Client: The target is the lipopolysaccharide export protein LptA, from an unclassified gammaproteobacterium: MMPFCKRSDFWLRSFSMAIAVCLIPSNGTALESDQSQPINIRADSGVIDDSAGKSTYQGNVSIDQGSLLITAELVEIYLEDRTPIRIVATGNREALAYYEQIPEPGDEPVIANAYEITYIIEEEKLILKGSAKISQLDYFFAGEEIQYDITKGVINANSKSRRGQVRMTISPRDDSDP

My starting antibody Fv is: VH: QVQLKQSDAELVKPGASVKISCKASGYTFTKYAMHWVKQKPEQGLDWIGYIDPSDGKTKYNEKFKDKVTLTADKSSSTASMHLNSLTSEDSAVYFCKRRHGRQEYWGQGTTLTVSS VL: DILMTQSHKFMSTSVGDRVSITCKASQDIMLPLAWYQQKPGRSPKVLIYSASRRITGVPDRFTGSGSGTDFTLTISNVQSEDLTDYFCQQYFNSPTTFGVGTKLELK

The two are predicted to dock like this:
């Protein structure tokens, strides 16, 4: 509530208490978050193009970072100032691109597949295009394009054709009365 | 240091009801769903469902929806599973478990024997 | 529900050997497949997730492979403590389901 790493509202507006704010982990999960873990990439081949800010990996590509796992036939990693900002994973007709992650330590794994999966790193958002499916134990969504906000757990799904449909299955919770 | 301690083995008669408890320690009880699993000899494991201790919401495997009721008591950090209308098919070892990332913490199991 | 089939209920092996335990899903589940070990009188312990990824602390002699419908847990250089039960689990769709298990025994 008090924004020590943000602008202070009270007596802290005029003076910095920043040391305690910047070093106070709310639940310790920040040190164990996927984004703080090493990124490991395996592929049959790869090309790094620093001038284009792009790395391309081809063939049996696998990326992991903590609980995050992405597999695909082709992966393109876009960088700004040598920092990855976007990962585009593309499958083929025999094998879709695959994503798996545990967003919060207590969550069930989120599983997704699509022809193309875009992971926008700073926004912590997935864009799934082409035969897209996403599930988490109790939830299943399918459509032509699905957007998933990893931190909020919000799914936006649509169909781009008149005959396409967004399909959703939610297992009802029992004893959910107040 | 995380520990899930389950109640003792139960021997009960057909038609009765039973409550199996799982007391959690070493972590914030309300931050993690508690799952329940049934294990019969030579039939493997069946996922029963979970309860979110923060709000009491549950999700059940359809197979157990009419057999099982899950509850959680925040004040004692205890999750409980109530089984009704017991038959010999309910004789099994029952486990509670929770997840933290890829790690799983399991209770020691509670053996339920339903015998006439 | 997705049926997970482990075709061998028992398998005999010797210390130092290499053994492979199989698991077949009734439909394509891609990669969300876990392997568990369970010693007698104990609760299950997860070894492998996402078909091939070891849980931290699991010895590298345990190797998972496969995707889609056919999955394998391979134990190289079998140790005496490995002679116990192994279960596969799919977590692709609800309800999550388990194989009935394969017990490794001393030959």
């Amino acid at each position: 509530m008090m924004p020590f790493c943000k602008r202070s509202d009270f007596w802290l507006r005029s003076f910095s208490m920043a040391i305690a704010v910047c070093l106070i982990p709310s639940n310790g999960t920040a040190l164990e978050s996927d984004q703080s873990q090493p990124i490991n990439i395996r592929a049959d081949s790869g090309v790094i193009d620093d001038s284009a800010g792009k790395s391309t990996y081809q063939g049996n590509v696998s990326i992991d970072q903590g609980s995050l796992l992405i597999t695909a036939e082709l992966v393109e990693i876009y960088l700004e100032d040598r920092t990855p900002i976007r990962i585009v994973a593309t499958g083929n007709r025999e094998a879709l691109a695959y994503y798996e992650q545990i967003p919060e330590p207590g969550d069930e794994p989120v599983i997704a597949n699509a022809y193309e999966i875009t992971y926008i790193i700073e926004e912590e958002k997935l864009i799934l295009k082409g035969s897209a499916k996403i599930s988490q134990l109790d939830y299943f969504f399918a459509g032509e394009e699905i957007q998933y906000d990893i931190t909020k757990g919000v799914i936006n799904a649509n169909s781009k054709s008149r005959r396409g449909q967004v399909r959703m299955t939610i297992s009802p919770r029992d004893d959910s009365d107040p | 240091q995380v520990q899930l301690k389950q109640s003792d083995a139960e021997l009960v008669k057909p038609g009765a009801s039973v409550k199996i408890s799982c007391k959690a320690s070493g972590y914030t009880f309300t931050k993690y769903a508690m799952h329940w699993v049934k294990q019969k000899p030579e039939q493997g494991l069946d996922w029963i469902g979970y309860i979110d201790p923060s709000d009491g919401k549950t999700k059940y495997n359809e197979k157990f929806k009419d057999k099982v009721t899950l509850t959680a008591d925040k004040s004692s950090s205890t999750a409980s599973m109530h089984l009704n209308s017991l038959t010999s098919e309910d004789s099994a070892v029952y486990f509670c478990k929770r997840r933290h990332g890829r790690q799983e913490y399991w209770g020691q199991g509670t053996t339920l024997t339903v015998s006439s | 529900d997705i049926l997970m089939t482990q075709s061998h209920k028992f398998m005999s092996t010797s210390v130092g050997d290499r053994v492979s335990i199989t698991c077949k899903a009734s439909q394509d589940i891609m990669l969300p497949l876990a392997w568990y070990q369970q010693k007698p009188g104990r609760s299950p312990k997860v070894l492998i997730y996402s078909a091939s990824r070891r849980i931290t602390g699991v010895p590298d002699r345990f190797t998972g492979s496969g995707s889609g419908t056919d999955f394998t847990l391979t134990i190289s250089n079998v140790q005496s403590e490995d002679l116990t039960d192994y279960f596969c689990q799919q977590y692709f769709n609800s309800p999550t389901t388990f194989g009935v298990g394969t017990k490794l025994e001393l030959k």

Where does it sit?

Consultant: On strands bearing Y98, E100, I111 and S135, and on loops that include I102, P105 to P109, L137 and D138. Antibody residues are labelled VH or VL and numbered sequentially along each chain; the rest are the target's. Every structure is predicted, and every effect comes from a computed assessment of the interface, not a measurement.

Client: The first step is VL S50H. This CDR-L2 serine hydrogen-bonds to E100. How does histidine fare?

Consultant: The calculation strongly disfavors it, so the start remains the baseline. No reliable pose emerges. A ring may be too bulky where a small hydroxyl meets the carboxylate.

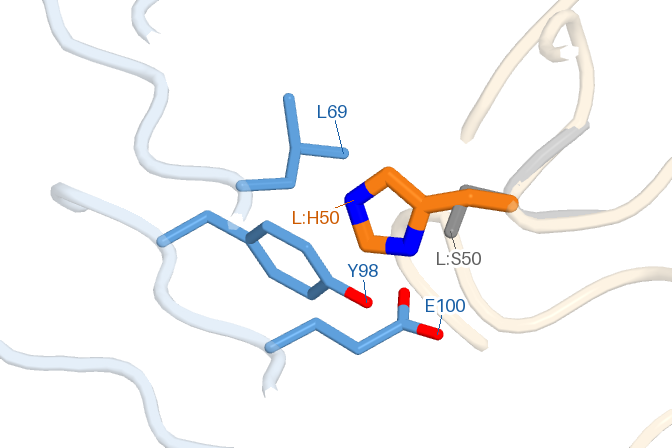
VL S50H overlaid on the baseline pose near L69, Y98 and E100, with the old side chain gray, the new one orange and target residues blue. Here and below, any dashes link polar atoms that lie close in one sampled model; the text follows the consensus of the predictions, so the two can differ.

Client: What about VH R99K? The CDR-H3 arginine forms a salt bridge with E108 and rests against P109.

Consultant: Predicted affinity decreases sharply, and the baseline stays. The antibody cannot be placed with confidence. Lysine keeps the charge, so arginine's reach and flat, multiply hydrogen-bonding guanidinium probably matter too.

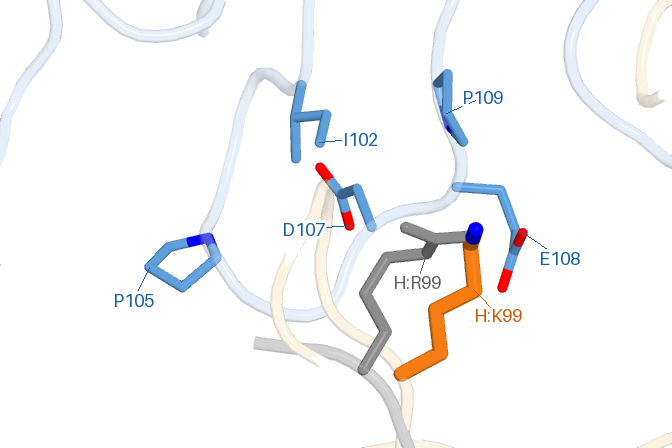
VH R99K overlaid on the baseline pose near P105, E108 and P109.

Client: And VH K31Y, in CDR-H1, where the lysine makes no consistent contact?

Consultant: Predicted affinity is about the same, and we keep lysine. The tyrosine lies against E32, with a hydrogen bond between their backbones. The whole pose differs, though, so this is not simply a contact added to the existing interface.

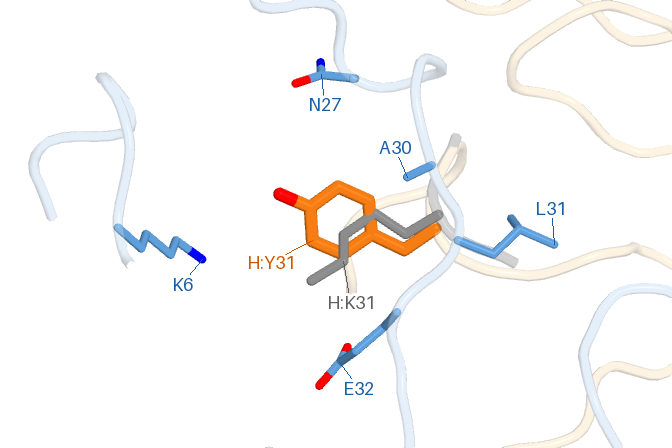
VH K31Y near A30, L31 and E32, with the old binder overlaid on the new pose.

Client: VH K59, in CDR-H2, leans on D138. What does VH K59R do?

Consultant: The calculation is essentially indifferent, so it is not carried forward. Arginine forms a salt bridge with D138 and a hydrogen bond to Y139. Meanwhile VL F92 loses its backbone hydrogen bond to S135, and VL S94 its packing on L137. Gains and losses may cancel.

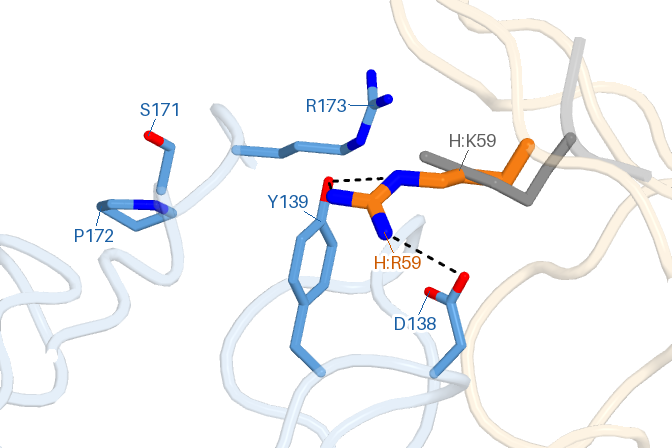
VH K59R beside D138 and Y139.

Client: Next is VH R102Y, in CDR-H3. The arginine pairs with E100, hydrogen-bonds to the S67 backbone and contacts I102.

Consultant: The modelled interface improves, and this becomes the baseline. Tyrosine packs against S67 and I102 and hydrogen-bonds to E100, while VL R53 gains a bond to the G66 backbone. The ring plausibly covers this partly nonpolar patch better, with its hydroxyl satisfying E100 without a charge.

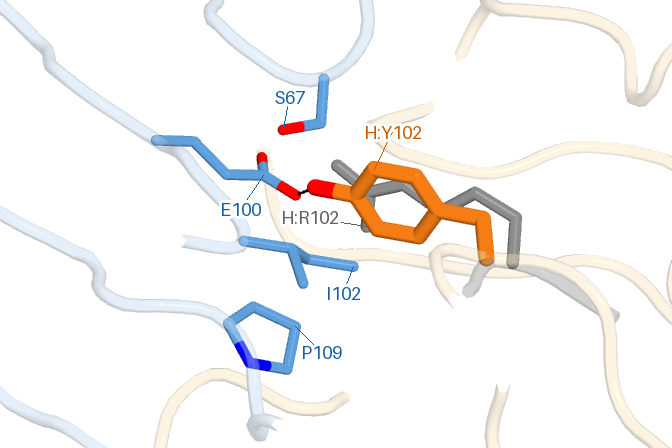
VH R102Y among S67, E100, I102 and P109.

Client: How about VL P32Q? That CDR-L1 proline nestles against Y98 and I111.

Consultant: It is predicted to bind much worse, so proline stays. The model finds no dependable arrangement. A flexible polar chain likely suits these hydrophobic neighbors poorly, and proline may also hold the loop in shape.

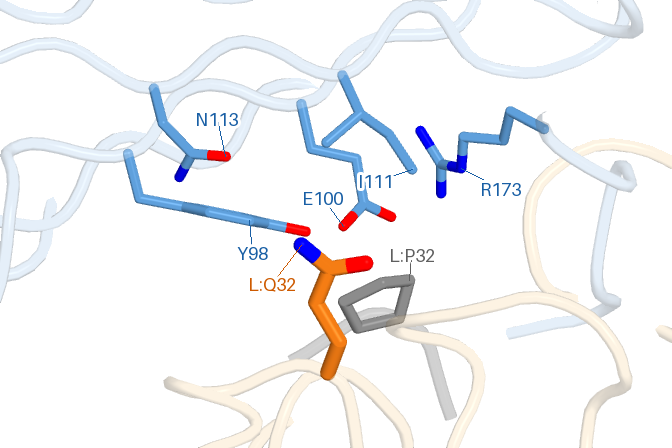
VL P32Q near Y98, E100 and I111.

Client: In CDR-L3, VL F92 touches I111, and its backbone hydrogen-bonds to S135. What happens with VL F92S?

Consultant: Predicted affinity hardly moves, and the baseline is unchanged. Serine only grazes S135. The ring's contact with I111 seems dispensable, a reminder that not every contact contributes much.

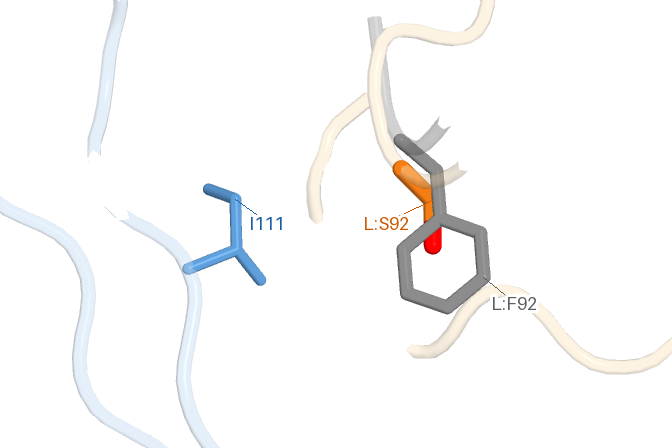
VL F92S beside I111.

Client: And VH Y32F? This CDR-H1 tyrosine lies on P105 and G106.

Consultant: The substitution is computed to be neutral and is not adopted. Phenylalanine makes the same contacts, suggesting that the ring does the packing and the hydroxyl adds little.

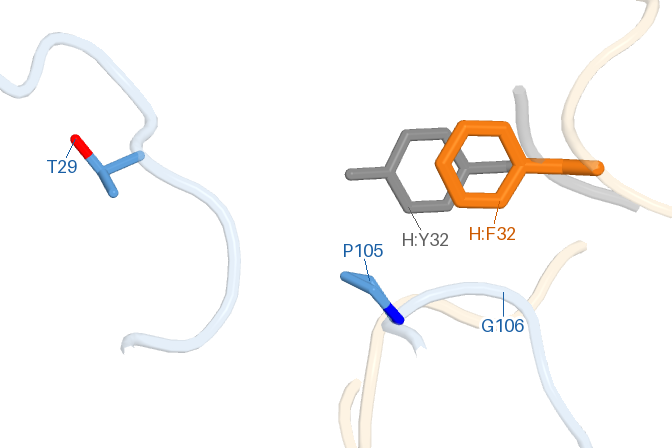
VH Y32F beside P105 and G106.

Client: Now VL Y91R, in CDR-L3. The tyrosine hydrogen-bonds to E100 and packs against it, P109 and I111.

Consultant: The modelled interface deteriorates severely, and we retain tyrosine. No trustworthy pose remains. Arginine could in principle pair with E100, but probably cannot replace a ring fitted against proline and isoleucine.

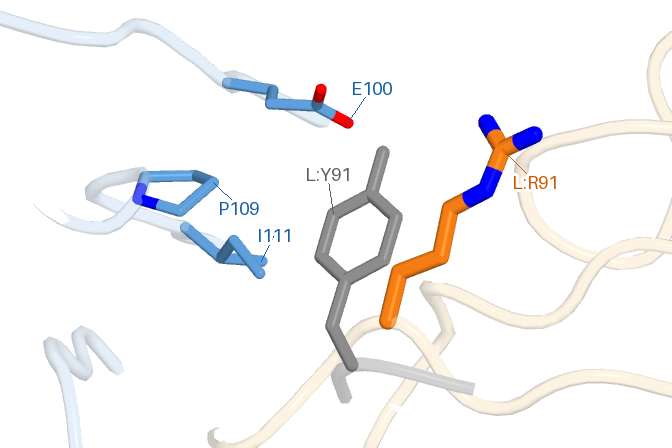
VL Y91R near E100, P109 and I111.

Client: What of VH Y102V? The baseline tyrosine covers S67 and I102 and bonds to E100.

Consultant: That is computed to be highly unfavorable, so the baseline holds. Valine only brushes S67 and I102, and the E100 bond disappears. The pose shifts, with VL R53 gaining a bond to the L68 backbone and VL F92 leaving I111. Hydrophobicity alone appears insufficient without length and a polar tip.

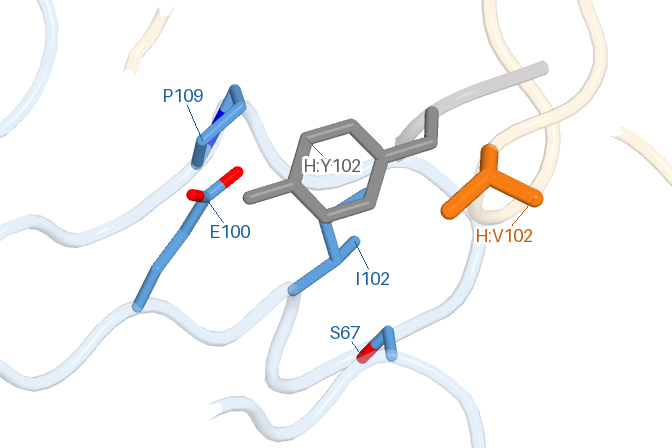
VH Y102V among S67, E100, I102 and P109.

Client: And VH Y102G, replacing that same tyrosine against S67, E100 and I102?

Consultant: Predicted affinity decreases greatly, and tyrosine stays. The placement becomes uncertain. Glycine offers no side chain and may loosen the loop. The two residues that fare better here, arginine and tyrosine, both reach I102 and E100.

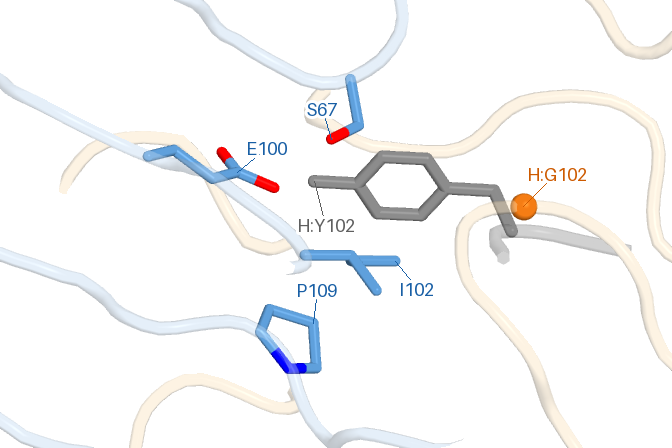
VH Y102G overlaid on the baseline pose near S67, E100 and I102.

Client: VL T96, in CDR-L3, has no lasting contact with the target. How does VL T96L come out?

Consultant: The calculation favors it, and it joins VH R102Y in the baseline. Leucine packs against L137. Nearby, VL F92 gains packing on S135, VL N93 hydrogen-bonds to S135, and VL S94 forms a backbone-to-backbone bond with L137. The longer nonpolar side chain probably fills a gap and helps seat the loop.

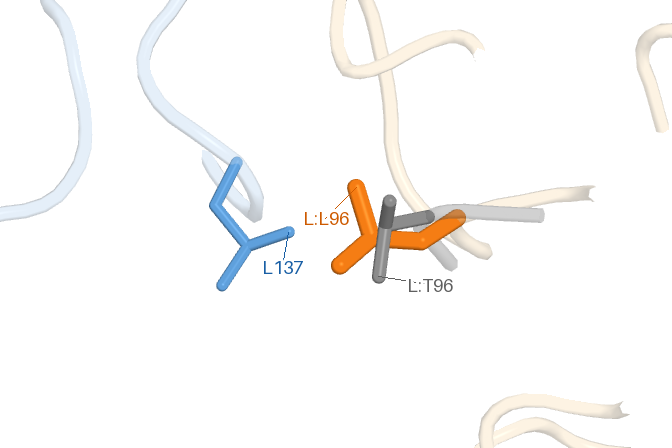
VL T96L beside L137.

Client: What about VH R99Y? The arginine still lies against E108 and P109, with its salt bridge to E108.

Consultant: This variant is predicted to bind far worse, so arginine is kept. There is no convincing pose. Tyrosine cannot form the salt bridge, and together with the lysine result this suggests a need for both arginine's charge and its shape.

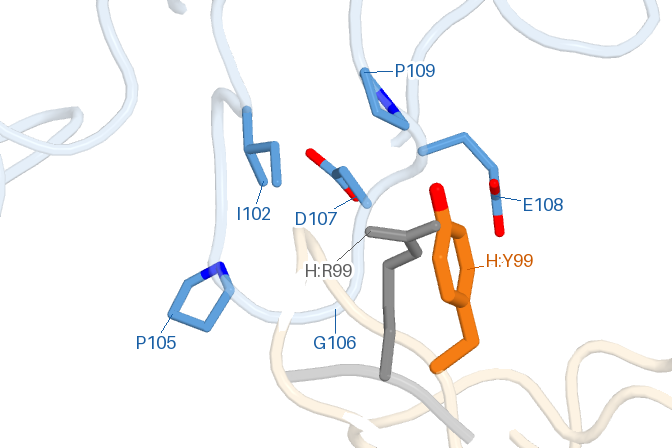
VH R99Y overlaid on the baseline pose near P105, E108 and P109.

Client: And VL Y91N, at the tyrosine that bonds to E100 and contacts P109 and I111?

Consultant: It is heavily disfavored by the calculation, leaving the baseline as it is. The complex has no well-defined pose. Asparagine can donate hydrogen bonds but is likely too short, and like arginine it lacks the aromatic ring.

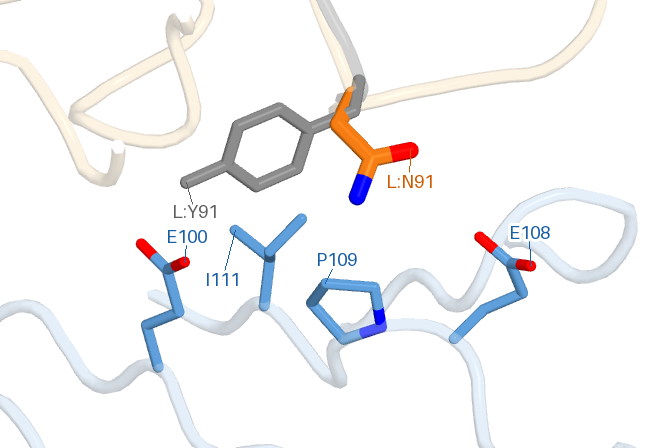
VL Y91N overlaid on the baseline pose near E100, P109 and I111.

Client: Which design is best overall?

Consultant: VH R102Y/VL T96L, which is predicted to bind far better than the start, with a confidently modelled interface: VH: QVQLKQSDAELVKPGASVKISCKASGYTFTKYAMHWVKQKPEQGLDWIGYIDPSDGKTKYNEKFKDKVTLTADKSSSTASMHLNSLTSEDSAVYFCKRRHGYQEYWGQGTTLTVSS VL: DILMTQSHKFMSTSVGDRVSITCKASQDIMLPLAWYQQKPGRSPKVLIYSASRRITGVPDRFTGSGSGTDFTLTISNVQSEDLTDYFCQQYFNSPLTFGVGTKLELK

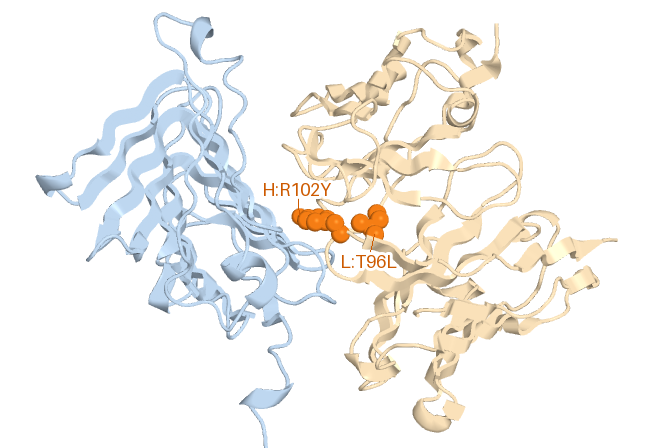
The whole final complex, with LptA pale blue, the antibody pale orange and the VH R102Y/VL T96L side chains as orange spheres.

Client: So what does this target want from a binder?

Consultant: The predictions favor tyrosines at VH 102 and VL 91, each bonding to E100 while covering nonpolar neighbors, with a small serine at VL 50 also meeting E100. They favor arginine at VH 99 for E108, proline at VL 32 against Y98 and I111, and leucine at VL 96 against L137.

There is more latitude at VH 31, VH 32, VH 59 and VL 92, where the substitutions tried leave predicted affinity about level. The predictions argue against shrinking either E100-bonding tyrosine, adding bulk at VL 50, putting a charged or amide side chain in place of VL Y91 or VL P32, and treating lysine as equivalent to VH R99.